The surface in question belongs to a polymerase beta nucleotidyltransferase domain-containing protein from Gammaproteobacteria. It runs along a helix rich in acidic side chains, through a largely hydrophobic loop and onto a short strand. Our binder is an antibody Fv. Every complex here is a computed model, and every outcome a prediction drawn from such models.

Target: MDCGLNERVIRQIQQVMAENPEIGKAILYGSRAKGNYRNGSDIDLTLIADNEASLILDSIYQLDEQLDALFLPYSFDLSILSEIDNSNLVQHIQRVGVVFYQKISKNSVEIS

Starting binder: VH: EVQLQQSGPELVKPGASVKMSCKASGYTSTLLGSHWVKQKPGQGLEWIGYINTYNGQAKYNEKFKGKATLTSDKSSSTAYMELSSLTSEDSAVYYCARGLNSYYWGQGTLVTVSA VL: DIVMTQSPATLSVTPGDRVSLSCRASQSVKRRLHWYRQKSHESPRLLIKYASVLESGIPSRFSGSGSGSDFTLSINSVEPEDVGVYYCQNKKQGILTFGSGTKLEIK

Backbone model:
Amino acid sequence: MDCGLNERVIRQIQQVMAENPEIGKAILYGSRAKGNYRNGSDIDLTLIADNEASLILDSIYQLDEQLDALFLPYSFDLSILSEIDNSNLVQHIQRVGVVFYQKISKNSVEIS
Amino acid sequence: EVQLQQSGPELVKPGASVKMSCKASGYTSTLLGSHWVKQKPGQGLEWIGYINTYNGQAKYNEKFKGKATLTSDKSSSTAYMELSSLTSEDSAVYYCARGLNSYYWGQGTLVTVSA
Amino acid sequence: DIVMTQSPATLSVTPGDRVSLSCRASQSVKRRLHWYRQKSHESPRLLIKYASVLESGIPSRFSGSGSGSDFTLSINSVEPEDVGVYYCQNKKQGILTFGSGTKLEIK
């Protein structure tokens, strides 16, 4: 993934998301998804609930606090995709959004 | 329910150091950073710094680097702040604040620096 | 650094008045703007989070609006217990920034 973040930063953020089982997927959008970012550009992420789970506003607040505790030099803009009512923003995400995090399927089977 | 209990008031002389505590009980002991905030009498709120009480990492307002030192004890869910080289400008109430989506505040620790 | 400026500095009102308190940020904070009230000799208490979300246990006469850099706290009928200093606050990258405060007084 080439969004202006090094691999270590990306893995740290993904790890935090993995600690939240209600998150099925996170979509990166905005300048970092388009490739026209600057140093200090926000990290714009919208969340999709895991299968049968719920994402609520408190889920966003918890994630925001966990990300702040990483002490990264970046600002996060977090949302729940199903809660966005701005049609222009939804279309932007559909057009330029890239998968930043996807939960590993629990149906994977080890073949030994 | 979250409760933050801060250590009691301190009356100290110029040039001394003081170390105060903020103990959390209840729900948030595993997910909290602890913010520290200064309020001089009749004045506003000034952020000092933040410490992740789980891993001990701290971030400071540049104004307070060298004045404040933040530490923590994960096993007791306690955050500490030490103020060094005290002057009358350090006389204030010092709050700790913690939370995920609703910040909880301690009752404050009054520090009075007098000759 | 973000600077948040509140106005007015002091507001003297009569019970029952409708009031609005302003908070302006030097750069966009989107919706990451929170409102606290501090009564005399007490710690701050959260009233409104993320510009407009009322904290549990806060009376419905309080409301918040705005996004970006201009925010308003409204009280649609002031009660004597609302006396105190109101602060707006932003959190960014672990840093808390407080507004200058608005003191609400009863005439």

Numbering runs sequentially along each chain. Residues marked heavy or light are the antibody's, and all others are the target's. Each step mutates the best design so far, which we call the parent sequence.

The starting antibody has no reliably modelled position on the target, so light Gln93 in CDR-L3 has no contacts to name. Does light Q93M improve the predicted fit? No, predicted binding is about the same. The placement stays uncertain, and we keep the parent sequence.

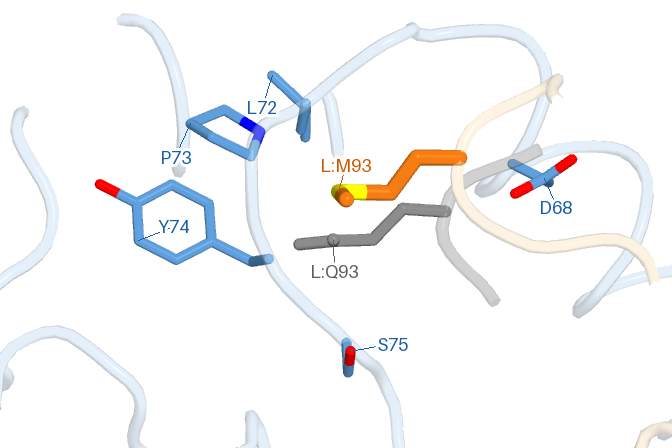
Light Q93M is shown with the target's Asp68 and Leu72 to Ser75, with the old side chain gray, the new one orange and target residues blue. Dashes in these pictures mark polar contacts in a single prediction; only those that persist from model to model count as bonds in the text.

Weaker or stronger: the binder with light K49Q + G94P, which changes a framework lysine and a CDR-L3 glycine, neither with known partners? Weaker, by prediction, so both mutations are dropped. The complex is still unsettled, leaving no contacts to explain why.

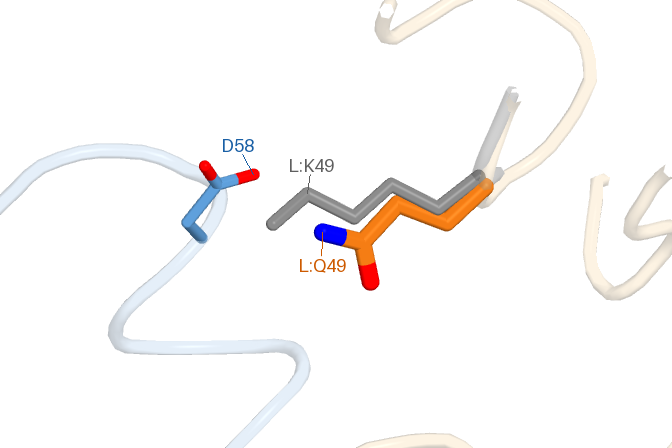
Light K49Q is shown with the target's Asp58, the old binder being laid onto the new pose.

Take heavy N101S + light G94A, at two CDR3 positions that likewise have no established contacts. Would you expect the target to be held more firmly? Yes, far more firmly in the prediction, and this becomes the parent sequence. The antibody now settles into place, with heavy Ser101 against Asp58 and Gln62 of the helix and light Ala94 against Phe71 of the loop. Small side chains may let both CDRs lie close, though we cannot divide the credit.

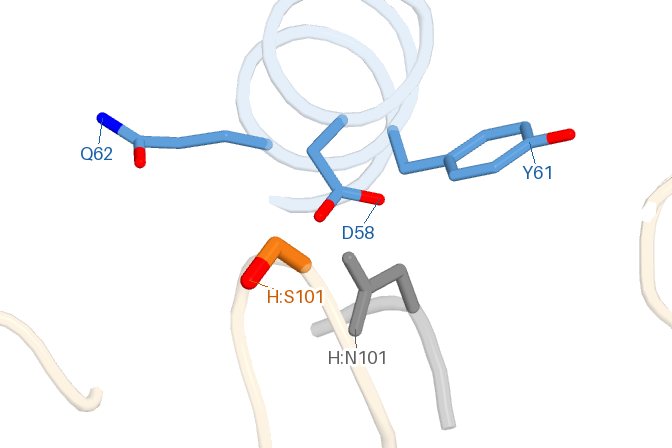
Heavy N101S is shown with the target's Asp58, Tyr61 and Gln62.

Heavy Leu100 in CDR-H3 only grazes Tyr61, Gln62, Glu65 and Gln66. Does heavy L100G improve complementarity? Yes, predicted binding improves, and we carry the glycine forward. It still brushes the helix, while the backbone of heavy Ser101 gains a hydrogen bond to Gln62. Light Gln93 shifts its hydrogen bond from the Tyr74 backbone to Ser75, and heavy Tyr50 leaves Ala69. Shedding a bulky side chain probably lets the CDR-H3 backbone fit the helix better.

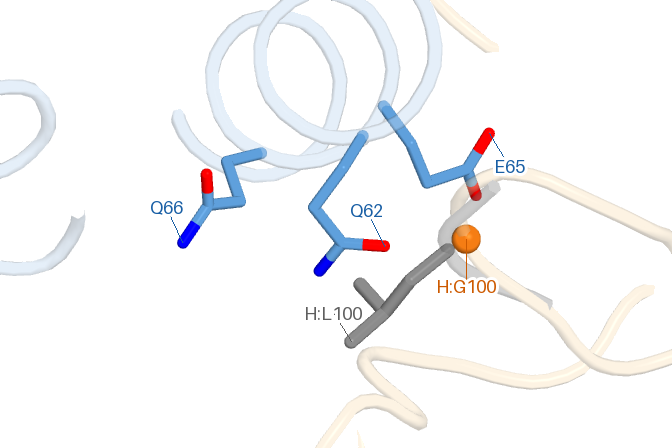
Heavy L100G is shown with the target's Gln62, Glu65 and Gln66.

Heavy Tyr50 in CDR-H2 rests against Phe71, and heavy Gly99 in CDR-H3 just reaches Glu65. Is the binder weaker or stronger with heavy Y50R + G99R? Far weaker, as predicted, and the parent sequence stands. The model can no longer place the antibody with confidence. Arginine might seem to suit an acidic helix, but losing an aromatic contact or crowding the glycine's position could outweigh the charge.

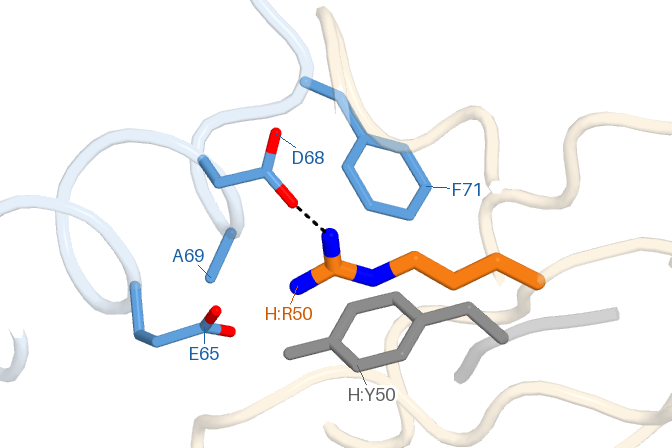
Heavy Y50R is shown with the target's Glu65, Asp68, Ala69 and Phe71.

Consider heavy Y50W + light V53L, which enlarges both the tyrosine beside Phe71 and a CDR-L2 valine that skims Leu57 and Tyr61. Is the target bound more firmly? No, far less firmly in the prediction, and neither mutation is kept. Again no dependable placement emerges. Either larger side chain may simply lack room.

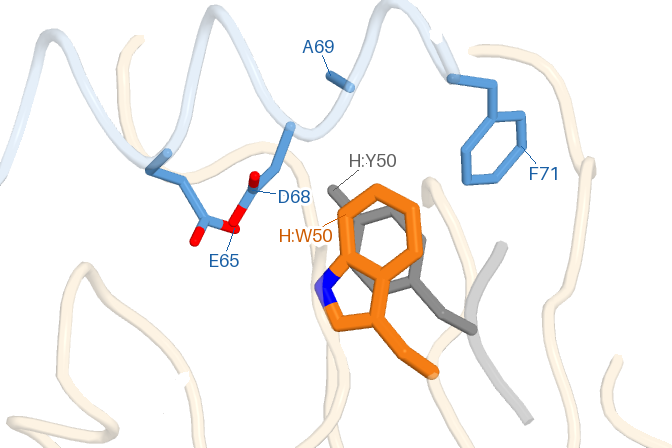
Heavy Y50W is shown with the target's Glu65, Asp68, Ala69 and Phe71.

Heavy Lys59 in CDR-H2 also lies against Phe71. Does heavy K59F make a better match? No, predicted binding worsens greatly and the placement becomes uncertain, so the lysine stays. Its flexible hydrocarbon stem may fit alongside Phe71 in a way that a rigid ring cannot.

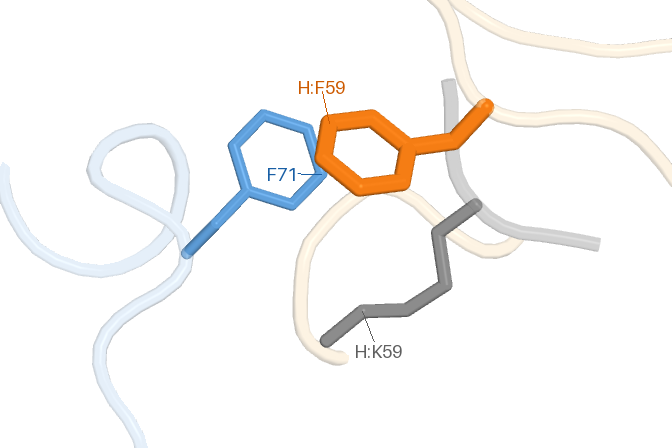
Heavy K59F is shown with the target's Phe71.

Heavy Asn52 in CDR-H2 hydrogen bonds to the Ala69 backbone, while heavy Ser101 touches Asp58 and bonds through its own backbone to Gln62. Weaker or stronger with heavy N52Y + S101N? The prediction is weaker, and we discard the pair. Heavy Tyr52 leans on Ala69 and Phe71 without the hydrogen bond, and heavy Asn101 makes only glancing contact with Asp58, Tyr61 and Gln62. Added bulk seems a poor trade for those polar links.

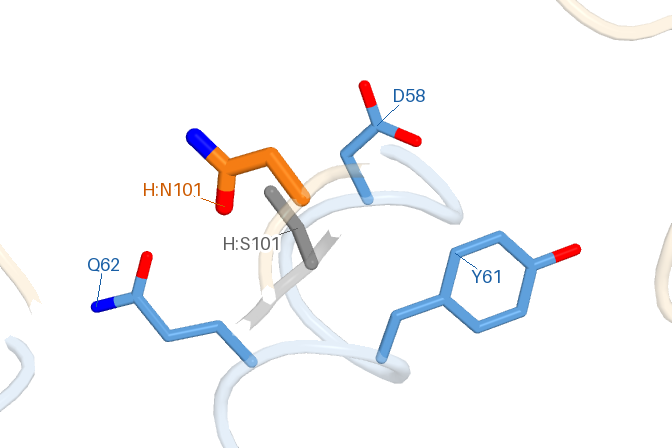
Heavy S101N is shown with the target's Asp58, Tyr61 and Gln62.

Heavy Gly100 sits lightly on Tyr61, Gln62 and Glu65. Do you think heavy G100Q leaves the target more firmly bound? No, less firmly by prediction, so glycine remains. The glutamine presses against Gln62 and light Gln93 gains a hydrogen bond to the Pro73 backbone, but heavy Ser101 loses its bond to Gln62. Both leucine and glutamine trail glycine here, which suggests that a sizeable side chain gets in the backbone's way.

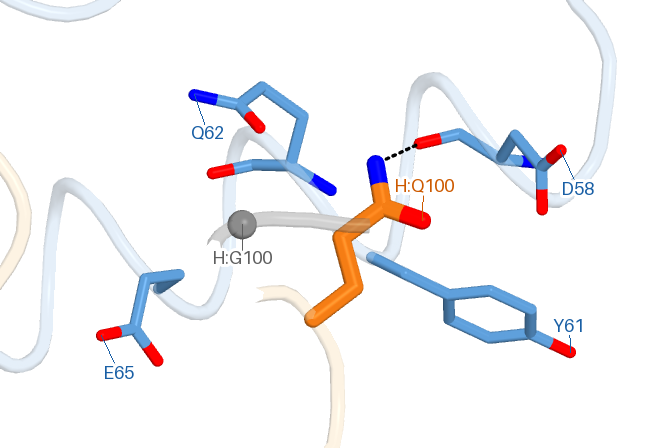
Heavy G100Q is shown with the target's Asp58, Tyr61, Gln62 and Glu65.

Heavy Leu31 in CDR-H1 has no lasting contact, light Arg32 in CDR-L1 hydrogen bonds to the Phe76 backbone, and light Gln93 touches Tyr74 and bonds to Ser75. Does heavy L31K + light R32K + light Q93M improve the interface? Yes, predicted binding improves, giving a new parent sequence. Heavy Lys31 forms a salt bridge with Glu19, light Lys32 keeps the Phe76 bond, and light Met93 lies along Pro73, Tyr74 and Ser75. The backbone bond to Gln62 passes from heavy Ser101 to heavy Gly100, while heavy Tyr50 regains Ala69 and heavy Tyr103 meets Tyr61. Charge pairing and nonpolar packing may both help. Methionine alone made little difference in the unsettled starting design, and its share here is unknown.

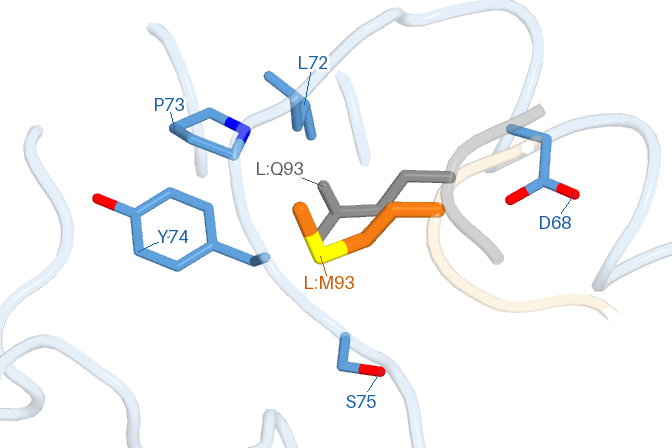
Light Q93M is shown with the target's Asp68, Leu72, Pro73, Tyr74 and Ser75.

Heavy Asn52 now touches Phe71 as well as bonding to the Ala69 backbone. Weaker or stronger: heavy N52S? Weaker in the model, and asparagine is retained. Serine hardly reaches either residue. Heavy Tyr50 gains a hydrogen bond to Glu65, but the Glu19 salt bridge, heavy Leu32's contact with Gln66 and heavy Gly100's bond to Gln62 all go. Neither serine nor tyrosine makes the Ala69 bond, so the length and amide of asparagine probably suit this spot.

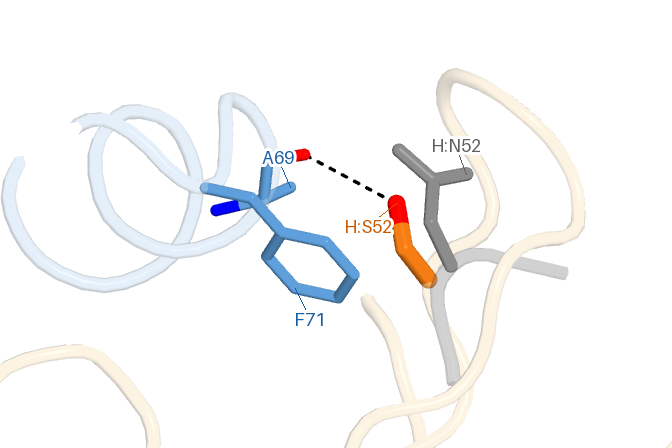
Heavy N52S is shown with the target's Ala69 and Phe71.

Heavy Ala58 in CDR-H2 grazes Phe71, light Val53 contacts Leu57, and light Met93 covers Pro73 to Ser75. Would heavy A58T + light V53N + light M93G hold the target more firmly? No, far less firmly by prediction, and the parent sequence stays. The threonine and asparagine keep the old contacts, but light Gly93 merely brushes Asp68. Light Ala94 loses its backbone hydrogen bond and packing with Asp68, and heavy Lys59 leaves Phe71. Light Lys32 gains a salt bridge to Asp64 and light His34 reaches Tyr61, evidently without compensating. Losing the methionine's packing is a plausible cause, though it is not tested alone.

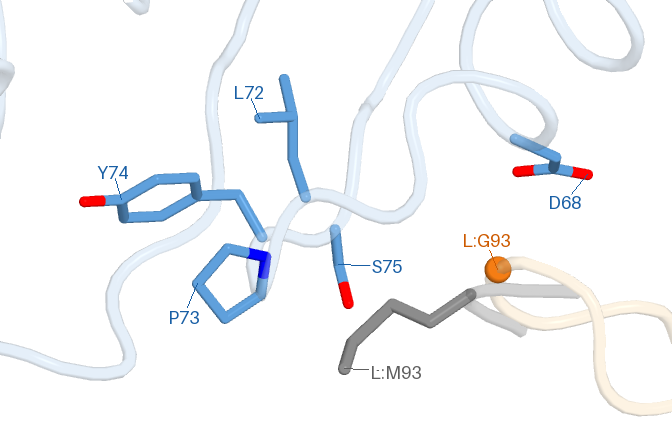
Light M93G is shown with the target's Asp68, Leu72, Pro73, Tyr74 and Ser75.

Light Tyr50 in CDR-L2 sits against Leu57 and Tyr61. Does light Y50F improve the fit? No, predicted binding is essentially unchanged, and the mutation is not adopted. Phenylalanine makes the same contacts, so the hydroxyl appears to add little on this hydrophobic patch.

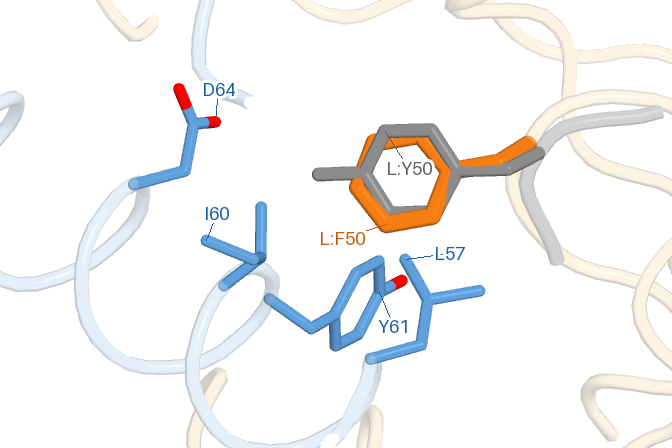
Light Y50F is shown with the target's Leu57, Ile60, Tyr61 and Asp64.

Weaker or stronger: heavy S29F + light Y50V, which replaces a CDR-H1 serine with no regular contact and that same tyrosine beside Leu57 and Tyr61? Stronger, by prediction, and both mutations join the parent sequence. Heavy Phe29 has no regular contact either, and light Val50 keeps only Tyr61. Elsewhere, heavy His35 hydrogen bonds to Glu65, light Lys32 pairs with Asp64, and light Ala94 meets Phe71. The Glu19 salt bridge, the Gln66 contact and heavy Gly100's bond to Gln62 disappear. The smaller valine may let the antibody settle against the helix's acids, or the phenylalanine may reshape CDR-H1.

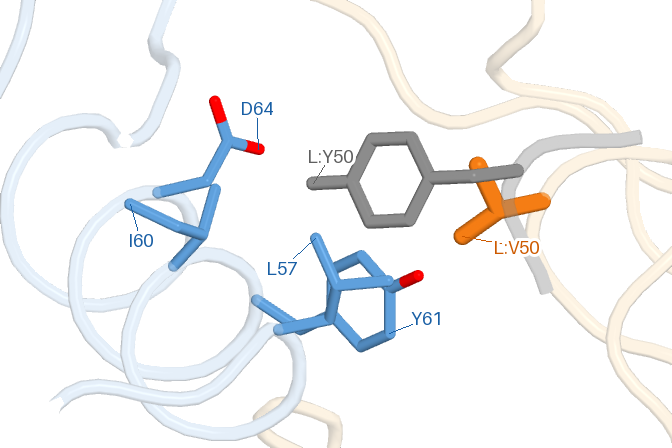
Light Y50V is shown with the target's Leu57, Ile60, Tyr61 and Asp64.

Heavy Gly99 makes only faint contact with Glu65. Would you expect heavy G99S to tighten the hold? No, the predicted hold is far looser, and we keep glycine. The serine does hydrogen bond to Glu65, as does heavy Tyr50, which also lies against it. But heavy His35 loses its bond to Glu65, light Lys91 its packing there, and light Ala94 its packing with Asp68. Even a small side chain seems to upset this arrangement, consistent with the earlier result involving arginine.

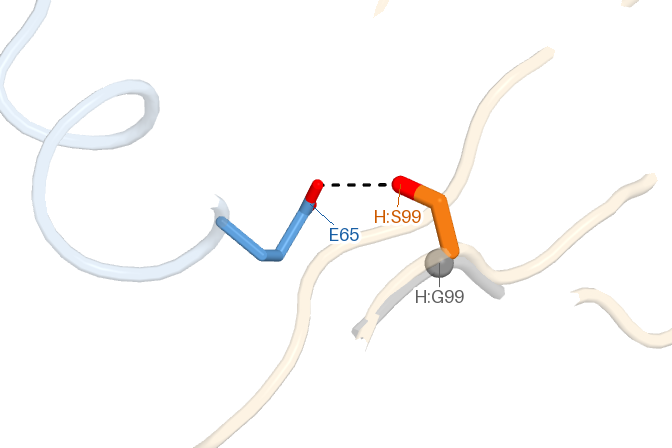
Heavy G99S is shown with the target's Glu65.

The best design overall carries heavy S29F + L31K + L100G + N101S and light R32K + Y50V + Q93M + G94A. It has a confidently modelled interface and is predicted to bind far better than the start.

Final binder: VH: EVQLQQSGPELVKPGASVKMSCKASGYTFTKLGSHWVKQKPGQGLEWIGYINTYNGQAKYNEKFKGKATLTSDKSSSTAYMELSSLTSEDSAVYYCARGGSSYYWGQGTLVTVSA VL: DIVMTQSPATLSVTPGDRVSLSCRASQSVKRKLHWYRQKSHESPRLLIKVASVLESGIPSRFSGSGSGSDFTLSINSVEPEDVGVYYCQNKKMAILTFGSGTKLEIK

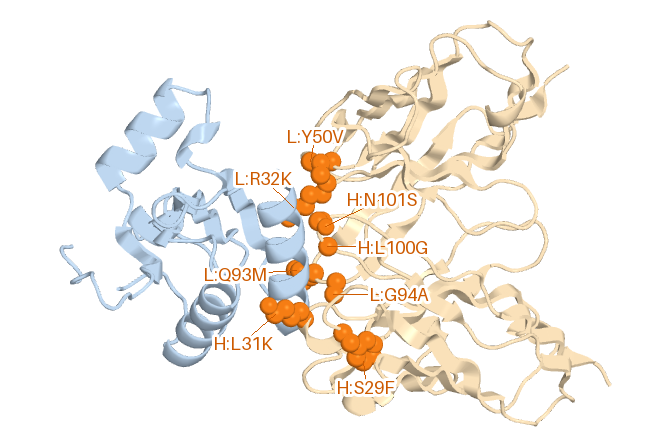
The whole final complex is shown with the target pale blue, the binder pale orange and the side chains that differ from the start as orange spheres.

What, then, does this target want? The predictions favor lysines facing its acids: light Lys91 with Asp64, Glu65 and Asp68, light Lys32 with Asp64, light Lys49 with Asp58, and light Lys30 with Asp42 and Asp77. They favor well-placed hydrogen bonds, from heavy His35 to Glu65, heavy Asn52 to the Ala69 backbone, light Lys32 to the Phe76 backbone, and the light Ala94 backbone to Asp68. Phe71 is cradled by heavy Tyr50, Gln57 and Lys59 and light Ala94, while Tyr61 and Tyr74 take nonpolar partners in light Val50 and Met93. Many of these residues are never varied alone, so their importance is inferred from their contacts.

Against the helix, the predictions favor a compact CDR-H3, with glycine at heavy 99 and 100 and serine at heavy 101. They argue against adding bulk there, putting larger rings around Phe71 or replacing heavy Asn52, and perhaps against stripping the side chain from light 93. A new hydrogen bond is expected to help little if it disturbs the contacts around it.